A minibinder for a Lachnospiraceae sigma factor

Our target is a sigma-70 family RNA polymerase sigma factor from Lachnospiraceae. The site is mostly helical, with nonpolar side chains lying among charged and polar ones. Everything we say about binding, structures and outcomes alike, is computed rather than measured.

Here is the target: MGNNKEIQRQQYNRTVTMLKQYRDAQFFIQHTTDEESRQRTEAAVQHITAALEEIQRRRQQAEREEEYTALHMYYMQGYTYEQIEKELNTGKDTPRRWITAAVKELAVMVYGIE

And here is our starting binder, 86 residues long: DPDSPLSQRVARIGFKLGLFFAFDALYDNPGRYSREELIERYLETVYGFFPPARRDPELIERARRAADLVLDNLPDDGILERVLNQ

Predicted starting complex, target first:
Amino acid sequence: MGNNKEIQRQQYNRTVTMLKQYRDAQFFIQHTTDEESRQRTEAAVQHITAALEEIQRRRQQAEREEEYTALHMYYMQGYTYEQIEKELNTGKDTPRRWITAAVKELAVMVYGIE
Amino acid sequence: DPDSPLSQRVARIGFKLGLFFAFDALYDNPGRYSREELIERYLETVYGFFPPARRDPELIERARRAADLVLDNLPDDGILERVLNQ
Repeated sequence: MGNNKEIQRQQYNRTVTMLKQYRDAQFFIQHTTDEESRQRTEAAVQHITAALEEIQRRRQQAEREEEYTALHMYYMQGYTYEQIEKELNTGKDTPRRWITAAVKELAVMVYGIE
Repeated sequence: DPDSPLSQRVARIGFKLGLFFAFDALYDNPGRYSREELIERYLETVYGFFPPARRDPELIERARRAADLVLDNLPDDGILERVLNQ
């Protein structure tokens, strides 16, 4: 049990780092001319891809797809929170709350602590 | 062209991905792999991002130094992120 809050914070930060690496992996997959390297990279990130698809599926089933759209805009497309607020027509701080909640859920899927 | 901006970006990404995928799991299970197993897996991953003609000695030495830095500082859970941002 120990430092449960510290473990959650560490897993959150690791998930943020993972999302940055996933973005770079997608760039590599899209631009590499070496098919073996592409396939190896796709395999290496498959579990992250699956977790992201499950987050999207959960948001779609709850009729909250915009929350996944915000996550994707922020981490994959590089939008700022302010730009997401404008694009999705949300209140202030709403994208930050949606994205933080999604990242916490993703952290449980990838690093395994409930 | 090995000096093109795209090729250089791909090379930087290859170092970062190799390091990340080889070492991320260690922070939950620090004794799972020997040091030699990790370095071998990391270098194999790095080689997978570069064809043999582009695996110059400087690339290999930089990759080894990055792996050594992470391994010498475990279990500091911030070291991987700091090395990835170099």

The binder's first helix supplies most of the contacts, lying against target residues that include M18, F27 and F28 and forming salt bridges with the target's R14 and D24. We compare each variant with the baseline, the best design so far, and every swap is in the binder.

1. We begin with E to K at position 81. Against the baseline, its predicted binding is worse. E81, in helix 5, only grazes the target's T17 and K20, yet with lysine the binder has no reliable placement. Reversing a negative charge beside a target lysine plausibly turns attraction into repulsion.

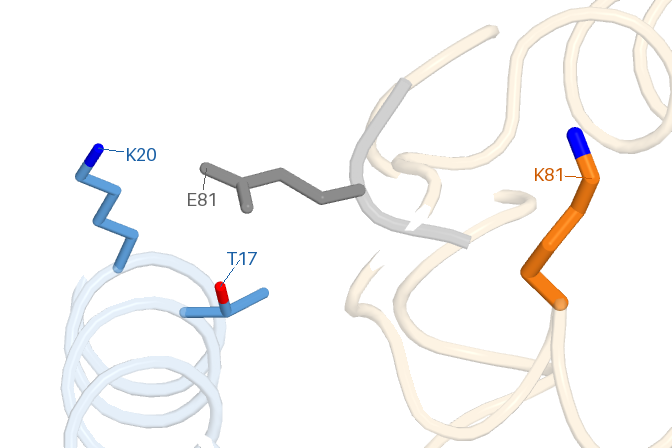
E to K at position 81, laid onto the earlier pose, with the old side chain gray, the new one orange, and target T17 and K20 blue. Only one of the repeated predictions is pictured each time, with dashes for its possible hydrogen bonds; the discussion ignores those that don't recur across predictions.

2. At the same spot, we take E to I at position 81. For binding, this is predicted to be detrimental, and the pose is again uncertain. Isoleucine is uncharged, so repulsion cannot explain both results. The likelier common cause is losing the acid near target K20.

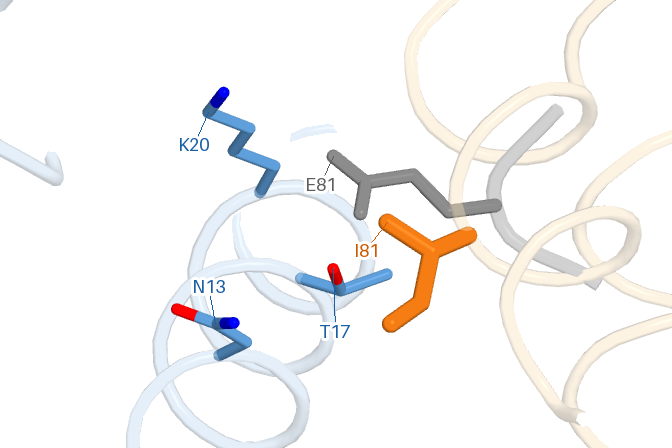
E to I at position 81, with target N13, T17 and K20.

3. Now we pair R to Y at position 9 with L to S at position 17, both in helix 1. The modelled hold loosens greatly. Binder R9 rests on target F27 and binder L17 on target A25, whereas the variant has no dependable pose. Serine may leave a nonpolar gap, but we cannot separate the swaps.

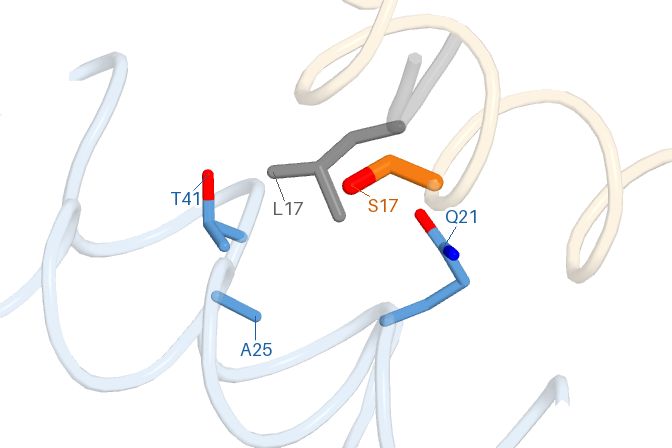
L to S at position 17, laid onto the earlier pose, with target Q21, A25 and T41.

4. When F to V at position 21 is introduced, the predicted complex is much weaker. The phenylalanine reaches from helix 1 to target A44 and V45; with valine, the binder cannot be placed confidently. Valine is probably too short, and its branching also suits helices poorly.

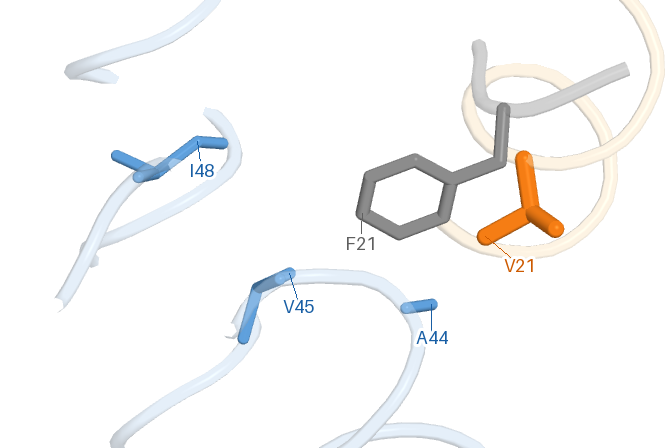
F to V at position 21, with target A44, V45 and I48.

5. Next comes F to M at position 21. Its computed binding is worse than the baseline's, with the pose unresolved. Methionine is longer than valine and costs less here, which suggests that the surface around target A44 rewards nonpolar bulk.

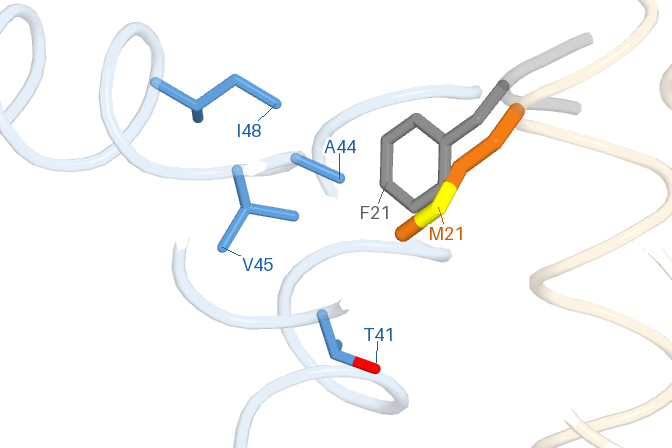
F to M at position 21, with target T41, A44, V45 and I48.

6. In helix 3, P to S at position 51 is predicted to be beneficial. The proline has no lasting contact, while serine brushes target D34. A backbone hydrogen bond to target S37 also passes from binder G48 to F49. Removing the rigid proline may let this stretch resettle. S51 joins the baseline.

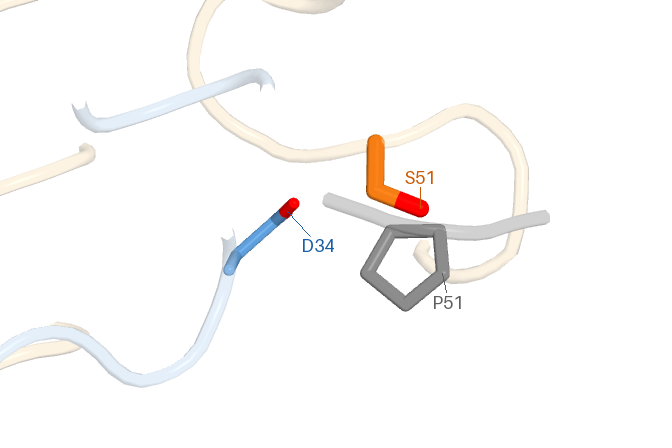
P to S at position 51, with target D34 and the old binder laid onto the new pose.

7. With A to V at position 25 and L to M at position 80, the predicted hold loosens. These positions, in helices 1 and 5, make no consistent target contact before or after. The contacts don't explain this result.

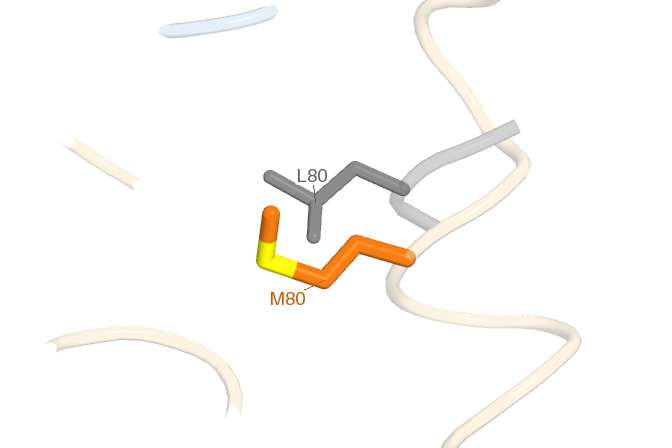
L to M at position 80, with no target residue near enough to draw.

8. When we introduce G to A at position 48, in helix 2, the modelled complex is weaker. Glycine's backbone hydrogen-bonds to target R40; alanine leans on R40 and bonds to target S37 instead. Binder F49 trades target R40 for F28, and binder D77 loses its polar links to target R9 and N13. The added methyl may nudge the whole binder.

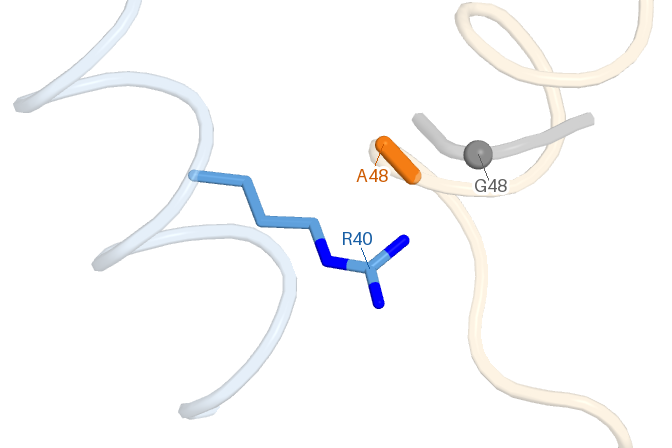
G to A at position 48, with target R40.

9. Back in helix 1, we compare D to Q at position 24 with the baseline. Predicted binding is worse. The aspartate forms a salt bridge with target R14 and a hydrogen bond with target Y111, whereas neutral glutamine merely skims target M18 and Y111. Binder D77 again loses its polar links. The charge appears to be an anchor.

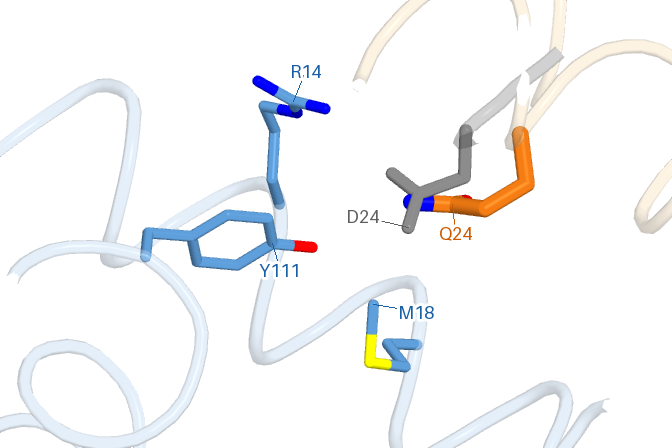
D to Q at position 24, with target R14, M18 and Y111.

10. Next door, F to L at position 23 is computed to help binding. Neither side chain steadily touches the target, but binder P75 gains a backbone hydrogen bond to target Q10, and binder L80 settles against target T17. The benefit is presumably indirect, through repacking within the binder. We carry L23 forward.

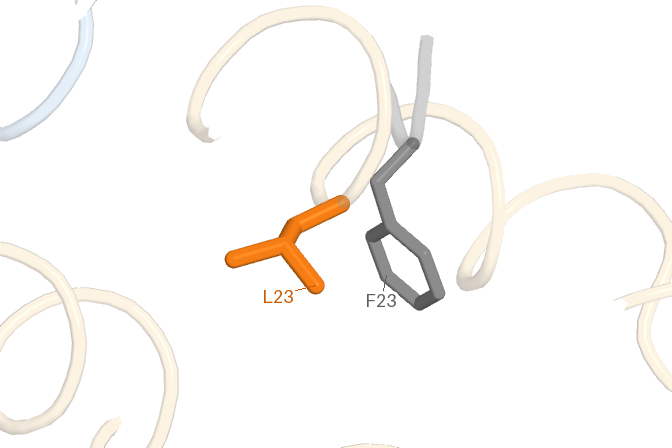
F to L at position 23, with no target residue within drawing range.

11. With R to M at position 9, the expected grip loosens sharply. Methionine lies against target F27 as arginine does, although binder L80 loses target T17. Arginine's charge may suit the aromatic ring, but the contacts hardly account for so large a drop.

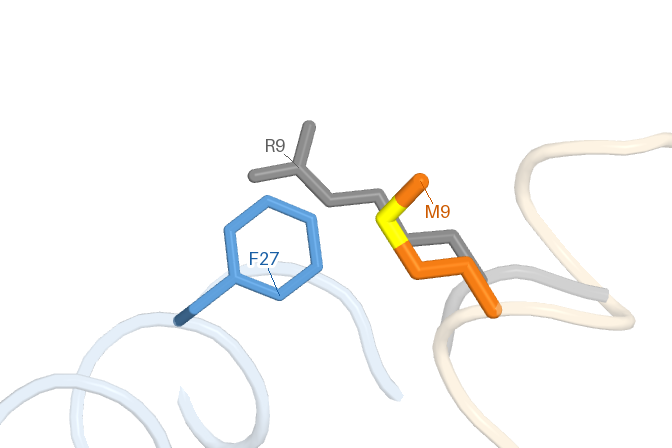
R to M at position 9, with target F27.

12. Introduce L to H at position 80, and the predicted complex is far weaker. Leucine sits against target T17, while the histidine variant has no trustworthy pose. A polar ring probably fits badly where leucine provides nonpolar packing.

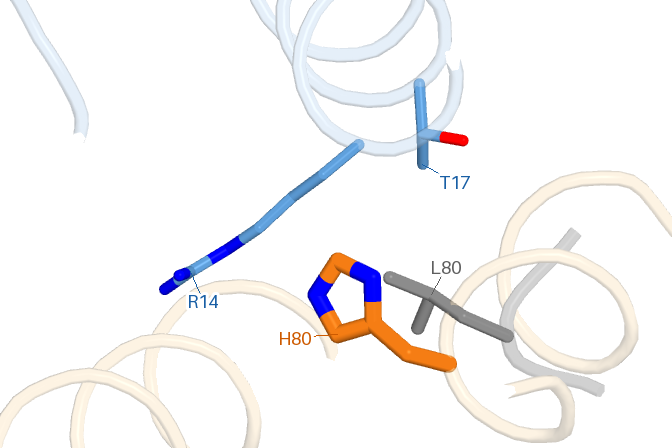
L to H at position 80, with target R14 and T17.

13. We return to helix 3 for P to A at position 52. Its predicted binding is far better than the baseline's. Alanine gives up proline's faint touch on target D34, but binder S51 now hydrogen-bonds to that aspartate. Binder F49 also comes to rest on target R40, as binder G48 loses its bond there. A less constrained backbone may position these neighbors better. We keep A52.

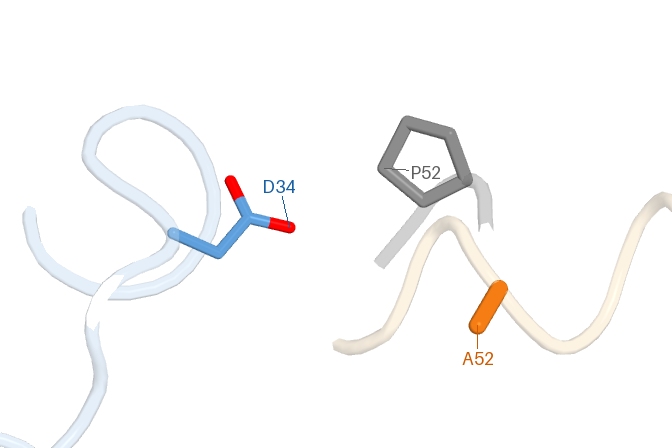
P to A at position 52, with target D34.

14. Together, F to E at position 20 and L to T at position 80 are predicted to be highly detrimental. F20, in helix 1, covers target T17, M18 and Q21; glutamate retains only Q21. Threonine loses leucine's contact with T17, and binder D24 parts from target Y111. Lost nonpolar packing is a likely cause, though each swap's share is unknown.

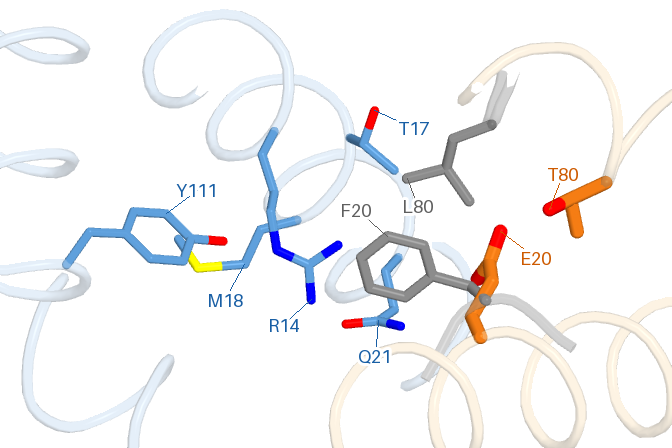
F to E at position 20 and L to T at position 80, with target R14, T17, M18, Q21 and Y111.

15. With F to E at position 21 and F to H at position 49, the computed hold slackens greatly. Position 21 leaves target A44 and only grazes target R40. F49, in helix 2, engages target S37, R40, T41 and A44, while histidine keeps no stable contact. Both swaps put polar groups where nonpolar rings meet the target, so either could be responsible.

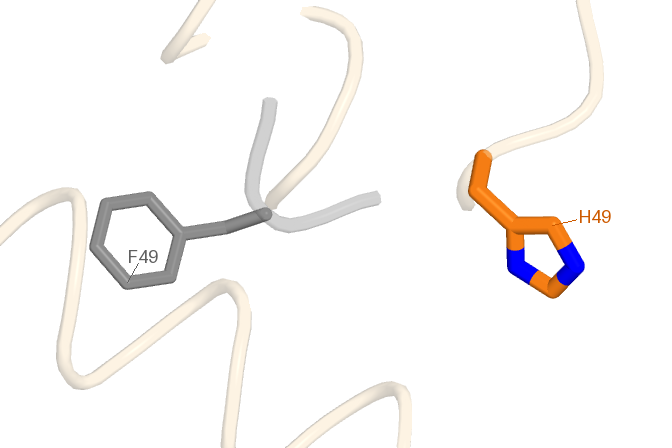
F to H at position 49, with the old binder laid onto the new pose and no target residue close enough to draw.

16. When F to W at position 21 comes with P to L at position 30, the predicted complex is tighter. Phenylalanine touches target A44, and the larger tryptophan also reaches target A25 and T41. Position 30, in a loop, has no regular contact either way, while binder P75 and D77 shift toward target E6 and R9. Tryptophan is a tempting explanation, but no variant isolates it. Both swaps stay.

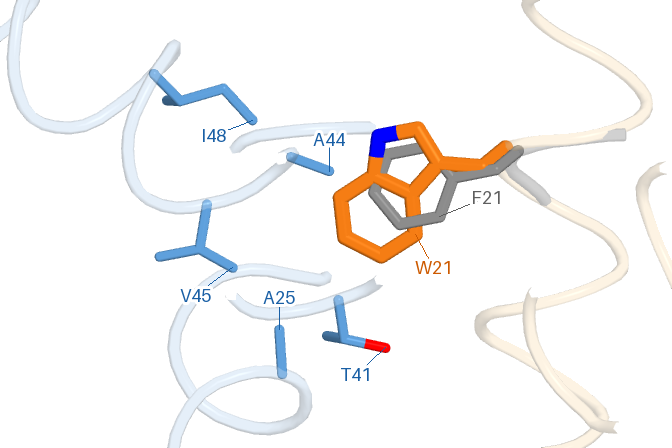
F to W at position 21, with target A25, T41, A44, V45 and I48.

That gives us the best design overall, carrying W21, L23, L30, S51 and A52. Its interface is confidently modelled, and its predicted binding is far better than the starting design's.

Its sequence is: DPDSPLSQRVARIGFKLGLFWALDALYDNLGRYSREELIERYLETVYGFFSAARRDPELIERARRAADLVLDNLPDDGILERVLNQ

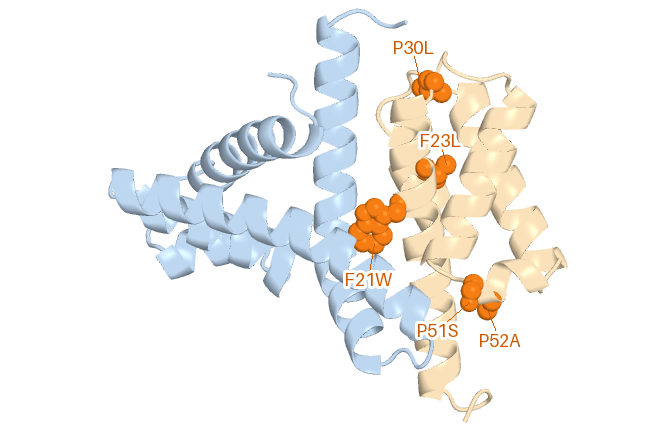
The whole final complex, with the target pale blue, the binder pale orange, and side chains that differ from the start as orange spheres.

So what does this target want? The predictions favor a largely nonpolar face on helix 1. Binder L6, V10, I13 and L17 cover the region around target F27 and F28, with arginine preferred to methionine at position 9. They favor aromatic rings at binder positions 20, 21 and 49, the first against target M18 and the others around target T41 and A44, along with leucine at 80 against target T17.

Around that core, the favored design pairs acids with the target's bases: binder D24 and D28 with target R14, binder D77 with target R9, and binder E81 with target K20. Binder S51 offers a hydrogen bond to target D34. Glycine at 48, leucine at 23 and alanine at 52 seem to help by positioning other residues.

Finally, the predictions argue against prolines at 51 and 52, against removing the acids at 24 and 81, and against smaller or polar replacements for the large nonpolar side chains that meet the target.